Q: The target is the hydrogenase assembly protein HypC from an unclassified Planctomycetota bacterium: MCLGVPMKVVELDPPVGELGGLRCKINLSLLDSVSVGDYVIVHAGYAIERLDEKVARKTLQFMSTLSSPTPDTTGFKP

The starting binder is this minibinder: SNRGQIAAIRVRRDAGLMAVRRLGRDEVARRFDRFINAMKRNPDDSPDLIRVFESAKAQTFRIVDAQ

Backbone model:
Amino acid sequence: MCLGVPMKVVELDPPVGELGGLRCKINLSLLDSVSVGDYVIVHAGYAIERLDEKVARKTLQFMSTLSSPTPDTTGFKP
Amino acid sequence: SNRGQIAAIRVRRDAGLMAVRRLGRDEVARRFDRFINAMKRNPDDSPDLIRVFESAKAQTFRIVDAQ
């Protein structure tokens, strides 16, 4: 429910994050020195922490493996 | 940063906890293991990154099993 989600920062004026090709406005006021291309954890519309790119990508891949509604006997792997 | 690594562990743990409610403990544990094992076979995945996922798994099931 209140899950933080990694997003890539794709614009700064106004700040916009991207996840899975979808863009949404985010608030960067809690972080300093965020650049386009950085990854951030977004919770309730706010970027609350910066992430390393490899960490963010692996986290998103992991979260997608949990999205299947039933036990998955055929595997997509990271 | 260390804060980013810690935050990422928490995100993975919390995703695991939410998934347990939908999929059950054993299925989520299998998905953690499949993901971690695939990382171990991938030379681009550092041991430190793999340990982060192992920690998230351990934290998830410590909470689940304490209920």

A: The structures and binding effects discussed here, however plausible, are predictions rather than measurements.

Q: The binder's F32, in its second helix, rests against the target's F62. How would binding shift with F32N?

A: It would likely weaken greatly, and the candidate has no reliable predicted placement on the target. Asparagine is small and polar, so it probably cannot replace an aromatic ring against F62.

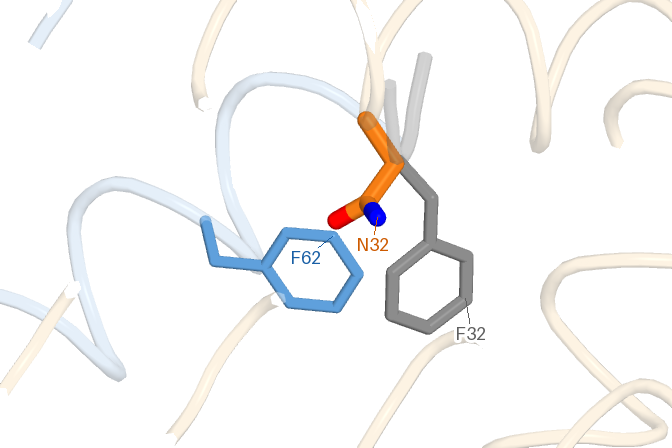
F32N overlaid on the parent's pose near F62, with the old side chain gray, the new one orange and target residues blue. In every panel, a dashed line is a polar contact in that particular model; only those that persist from model to model count as bonds in the text.

Q: M18, in the binder's first helix, touches the target's L3. What is the expected outcome of M18I?

A: Binding is likely comparable to that of the parent sequence, which stays in place. Isoleucine still meets L3, suggesting that either hydrophobic shape serves here.

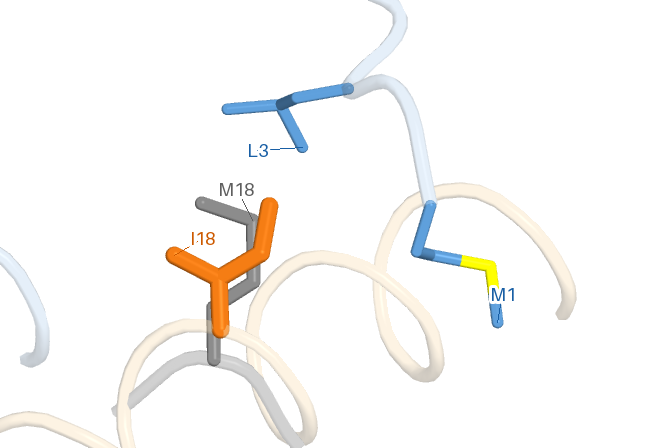
M18I with the target's M1 and L3.

Q: F35, in the binder's second helix, lies against Q61, F62 and T65 on a target helix. Does F35Y impair binding?

A: Yes, binding is predicted to suffer, and how the candidate docks becomes uncertain. Tyrosine adds only a hydroxyl, but this spot may lack room or a hydrogen-bonding partner for it.

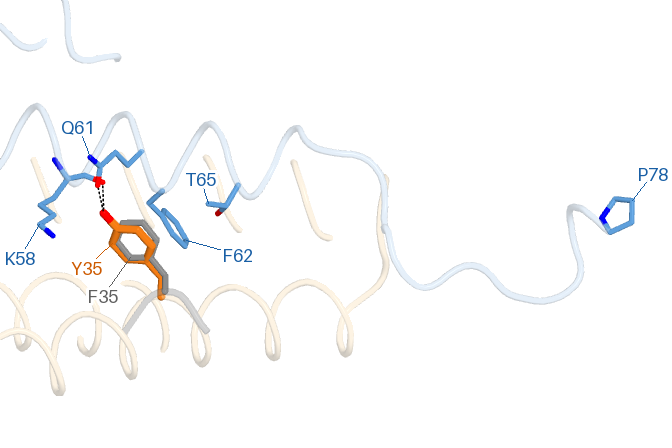
F35Y with the target's K58, Q61, F62, T65 and P78.

Q: R22, in the binder's first helix, hydrogen-bonds to the target backbone at L66 and S68. Which way does affinity move with R22M?

A: Downward, by prediction. Methionine makes no lasting contact with the target, and a new backbone hydrogen bond between the binder's D44 and the target's K54 does not compensate. A nonpolar side chain may be poorly suited to this polar end of the target helix.

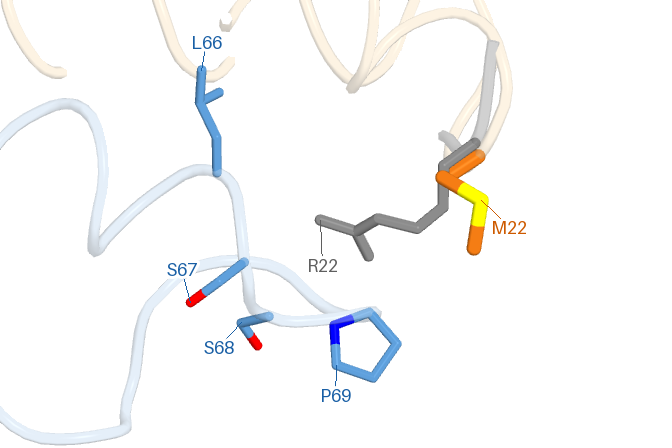
R22M with the target's L66, S67, S68 and P69.

Q: How would binding shift if that same arginine, with its backbone hydrogen bonds, became histidine, R22H?

A: It would probably not shift, and the parent keeps R22. Histidine also loses steady contact with the target, while the binder's D44 and L49 both reach the target's K54. Arginine's hydrogen bonds therefore seem dispensable. Histidine's polarity may help, but the contacts do not clearly explain why it fares better than methionine.

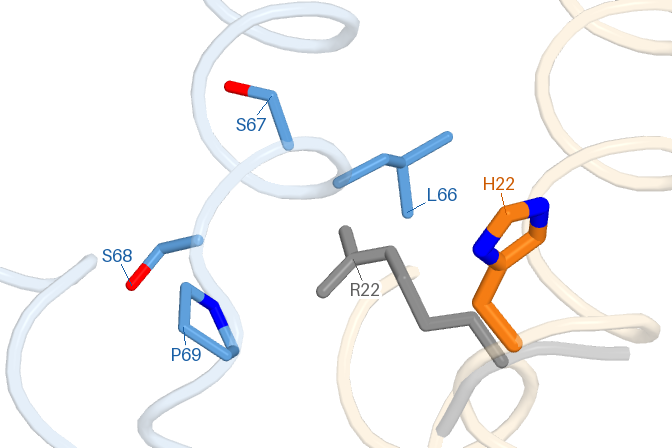
R22H with the target's L66, S67, S68 and P69.

Q: M39, in the binder's second helix, only grazes the target's K58. What is expected of M39K?

A: Binding is likely severely impaired, with no dependable predicted arrangement of the complex. A positive charge beside K58 may be repelled, and losing methionine could also disturb the binder's own packing.

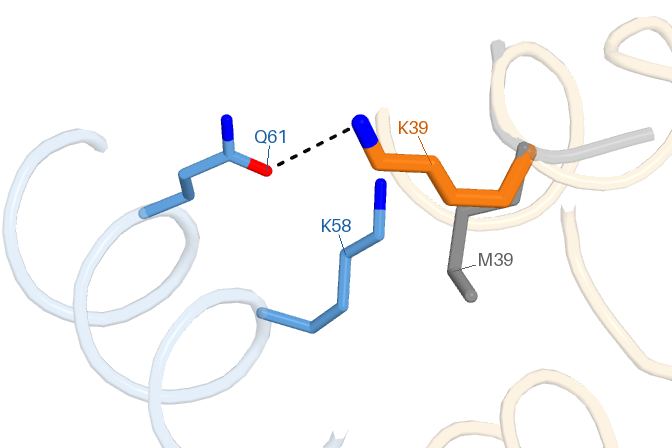
M39K with the target's K58 and Q61.

Q: The binder's G4, early in its first helix, brushes the target's E49, R50 and L51. Does G4D impair binding?

A: Yes, the prediction is weaker binding. Aspartate puts a negative charge close to E49, so repulsion is a likely cause, perhaps with crowding where glycine had left space.

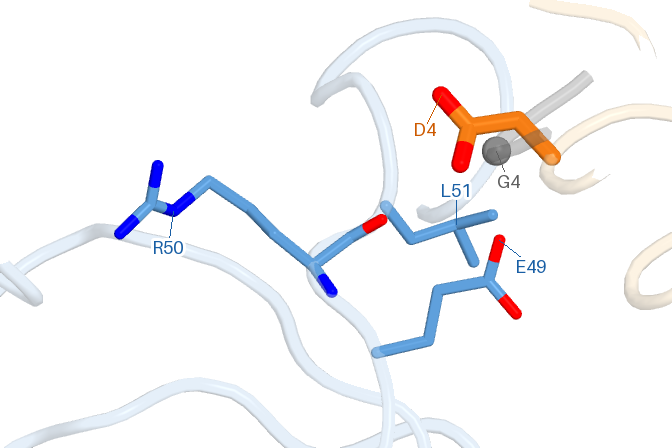
G4D with the target's E49, R50 and L51.

Q: R12, in the binder's first helix, hydrogen-bonds to the target's T59 and leans on both T59 and F62. Which way does affinity move with R12K?

A: Upward, in the prediction, so this candidate becomes the parent sequence. Lysine keeps the same contacts. Elsewhere, the binder's A15 gains contact with the target's M63, and the binder's L49 loses contact with the target's K58. A less bulky side chain may let the helices settle together better, though the contacts alone do not establish that.

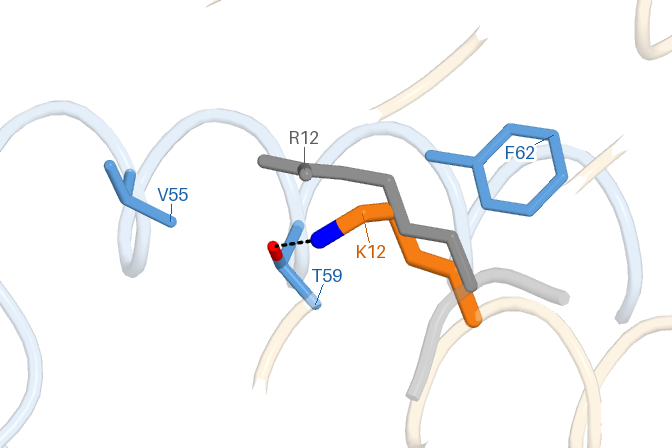
R12K with the target's V55, T59 and F62.

Q: The binder's K12 now holds that hydrogen bond to T59 and lies against T59 and F62. How would binding shift with K12I?

A: It would probably strengthen, and I12 is carried forward in the new parent sequence. Isoleucine gives up the hydrogen bond but still touches both target residues. The binder's L49 regains K58, while its A15 eases away from M63. The useful part of arginine and lysine was probably their hydrocarbon stem, and isoleucine offers such a surface compactly, with no charge to bury.

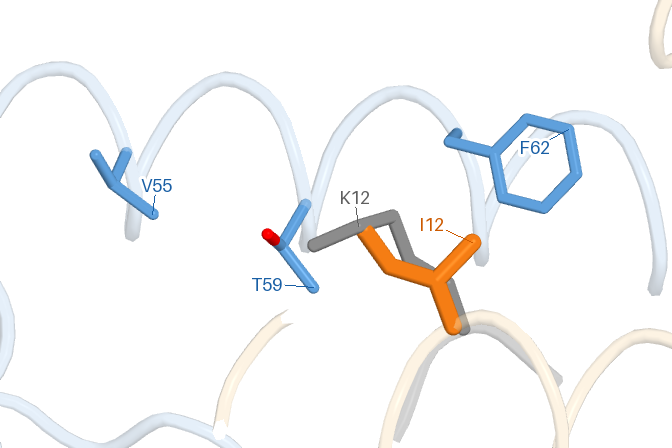
K12I with the target's V55, T59 and F62.

Q: F53, in the binder's third helix, sits against the target's K58 and F62. What is the expected outcome of F53D?

A: Binding is likely far weaker than the parent's, and the candidate has no trustworthy modelled position. Although aspartate could in principle pair with K58, it probably costs too much to remove the ring and put a charge next to F62.

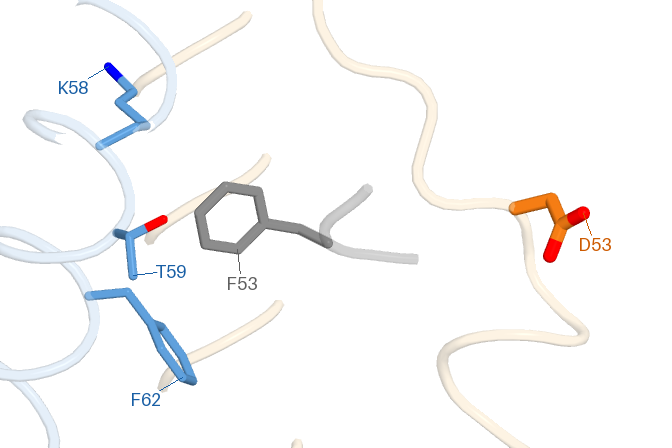
F53D overlaid on the parent's pose, with the target's K58, T59 and F62.

Q: L17, in the binder's first helix, touches the target's M1. Does L17I impair binding?

A: No, predicted binding is left intact, and the parent is unchanged. Isoleucine only skims M1, which suggests that close contact here contributes little.

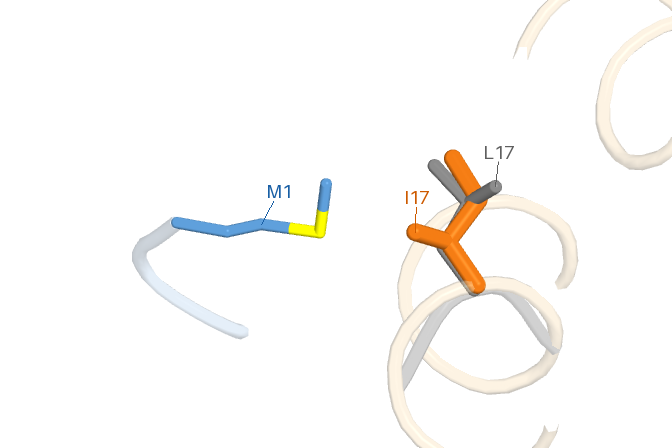
L17I with the target's M1.

Q: V11, in the binder's first helix, nestles against the target's G4, I41 and M63. Which way does affinity move with V11T?

A: Predicted affinity stays about where it is, and V11 remains. Threonine keeps the contact with I41 but not those with G4 and M63. Its valine-like branched shape probably suffices, despite the hydroxyl.

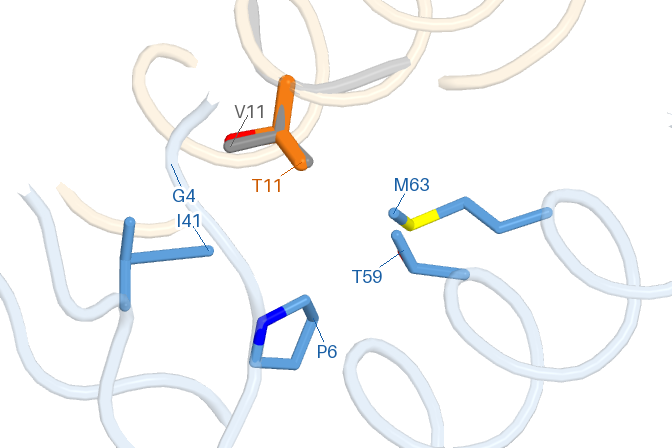
V11T with the target's G4, P6, I41, T59 and M63.

Q: R31, in the binder's second helix, hydrogen-bonds to the target backbone at T65, S68 and T70, and touches L66 and D72. How would binding shift with R31W?

A: It would likely weaken. Tryptophan hydrogen-bonds to T65 and rests on T65 and L66, but the links to the loop beyond disappear, and the binder's F35 loses T65. A rigid ring probably cannot match arginine's reach and its ability to donate hydrogen bonds in several directions.

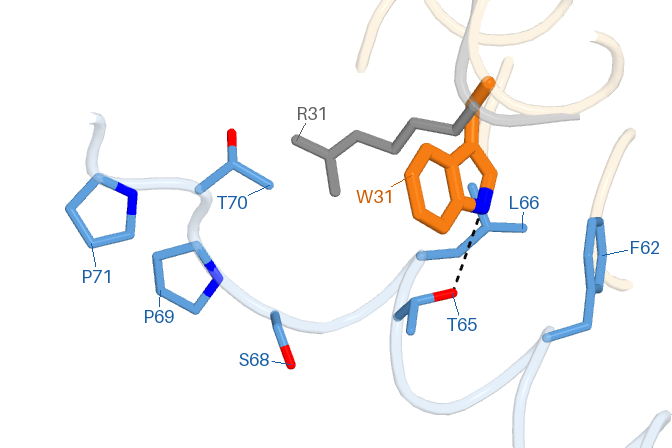
R31W with the target's F62, T65, L66, S68, P69, T70 and P71.

Q: Back at the binder's F53, which contacts the target's K58 and F62, what is expected of F53A?

A: Binding is likely impaired relative to the parent, though less than with aspartate. Alanine has no steady hold on the target, and new contacts from the binder's V11 to T59 and from its F32 to L66 do not make up for that. Together, the two mutations suggest that losing the ring hurts and that adding a negative charge hurts further.

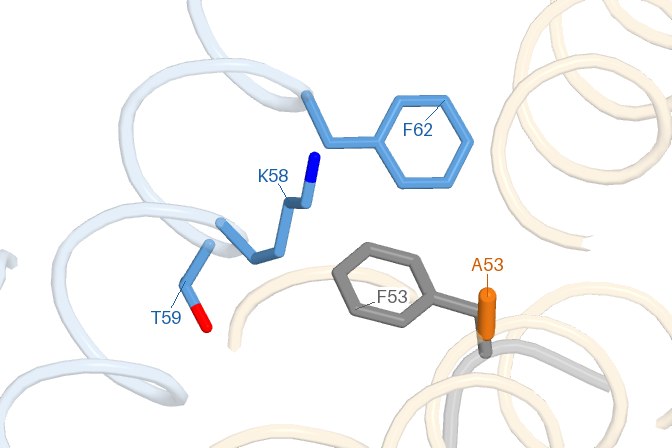
F53A with the target's K58, T59 and F62.

Q: The binder's L17 touches the target's M1 from within the first helix. Does L17P impair binding?

A: Yes, predicted binding falls sharply. Proline loses M1, and the interface rearranges: the binder's M18 and F35 lose the target's L3 and T65, while its V11 and F53 pick up P6 and T59. Since isoleucine is tolerated with little contact, the likely cause is proline distorting the helix, as it lacks the backbone NH needed for helical hydrogen bonding.

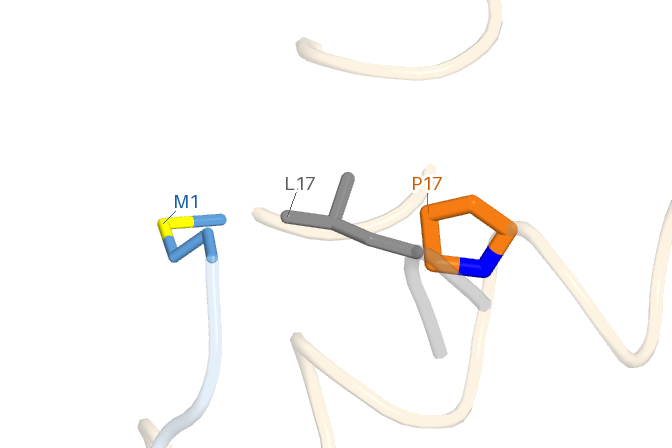
L17P with the target's M1.

Q: A15, in the binder's first helix, is just within reach of the target's L3, M63 and L66. Which way does affinity move with A15F?

A: Essentially nowhere, by prediction, so the parent keeps alanine. Phenylalanine presses against L3 and M63, and the binder's F53 gains contact with the target's T59. There seems to be room for a ring, but the contacts do not explain why filling it brings no benefit.

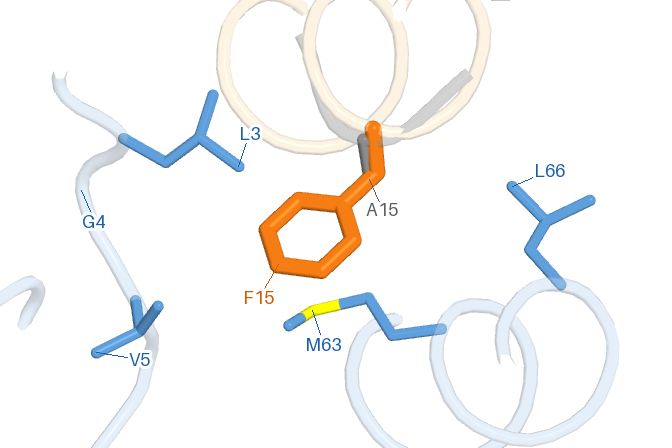
A15F with the target's L3, G4, V5, M63 and L66.

Q: The binder's F32 still rests against the target's F62. How would binding shift with F32Y?

A: It would probably not shift, and the mutation is not kept. Tyrosine preserves the contact with F62. The binder's L23 also meets the target's T70, and its R31 hydrogen-bonds to the backbone of P69. Set beside the asparagine result, this suggests that the ring matters and a hydroxyl on it is tolerated.

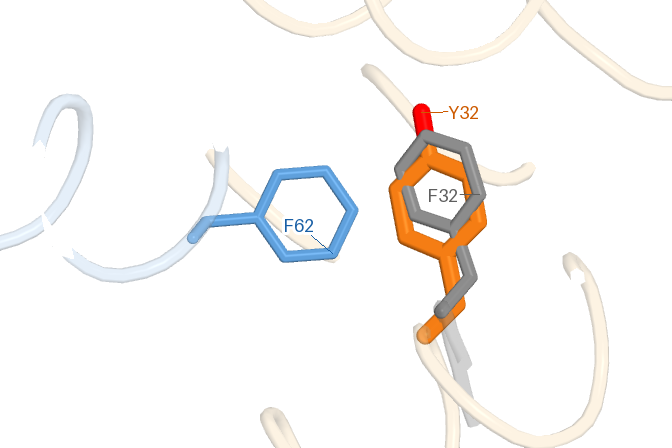
F32Y with the target's F62.

Q: Which design comes out best overall?

A: The one reached through R12K and then K12I. It differs from the start only by R12I, yet is predicted to bind far better: SNRGQIAAIRVIRDAGLMAVRRLGRDEVARRFDRFINAMKRNPDDSPDLIRVFESAKAQTFRIVDAQ

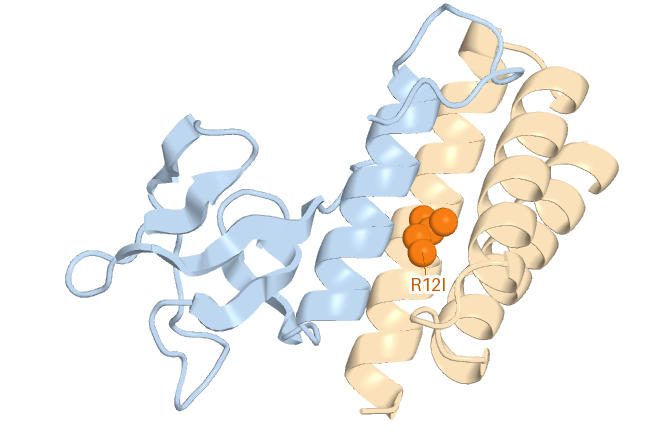
The final complex, with the target pale blue, the binder pale orange and the side chain that differs from the start as orange spheres.

Q: What does this target want from a binder?

A: The predictions favor a hydrophobic face against the target helix running from K54 to S67, centered on F62. The binder's I12, F32, F35 and F53 all meet that residue. Position 12 does best with compact, nonpolar isoleucine, ahead of lysine and then arginine. Position 32 accepts phenylalanine or tyrosine, position 35 prefers phenylalanine to tyrosine, and position 53 favors keeping its ring.

Around this core, the predictions favor arginine at binder position 31 to grip the backbone where the target helix turns into a loop, and arginine or histidine over methionine at 22. The final model also has salt bridges from the binder's R3 to the target's E49 and from its D45 to the target's K58, though no mutation tests them. Binder positions 11, 15, 17 and 18 tolerate some substitutions without predicted gain.

The changes to avoid are those predicted to weaken binding: small or charged replacements for the rings around F62, tryptophan at 31, proline within the first helix, and like charges placed together, such as aspartate at binder position 4 near the target's E49 or lysine at 39 near its K58.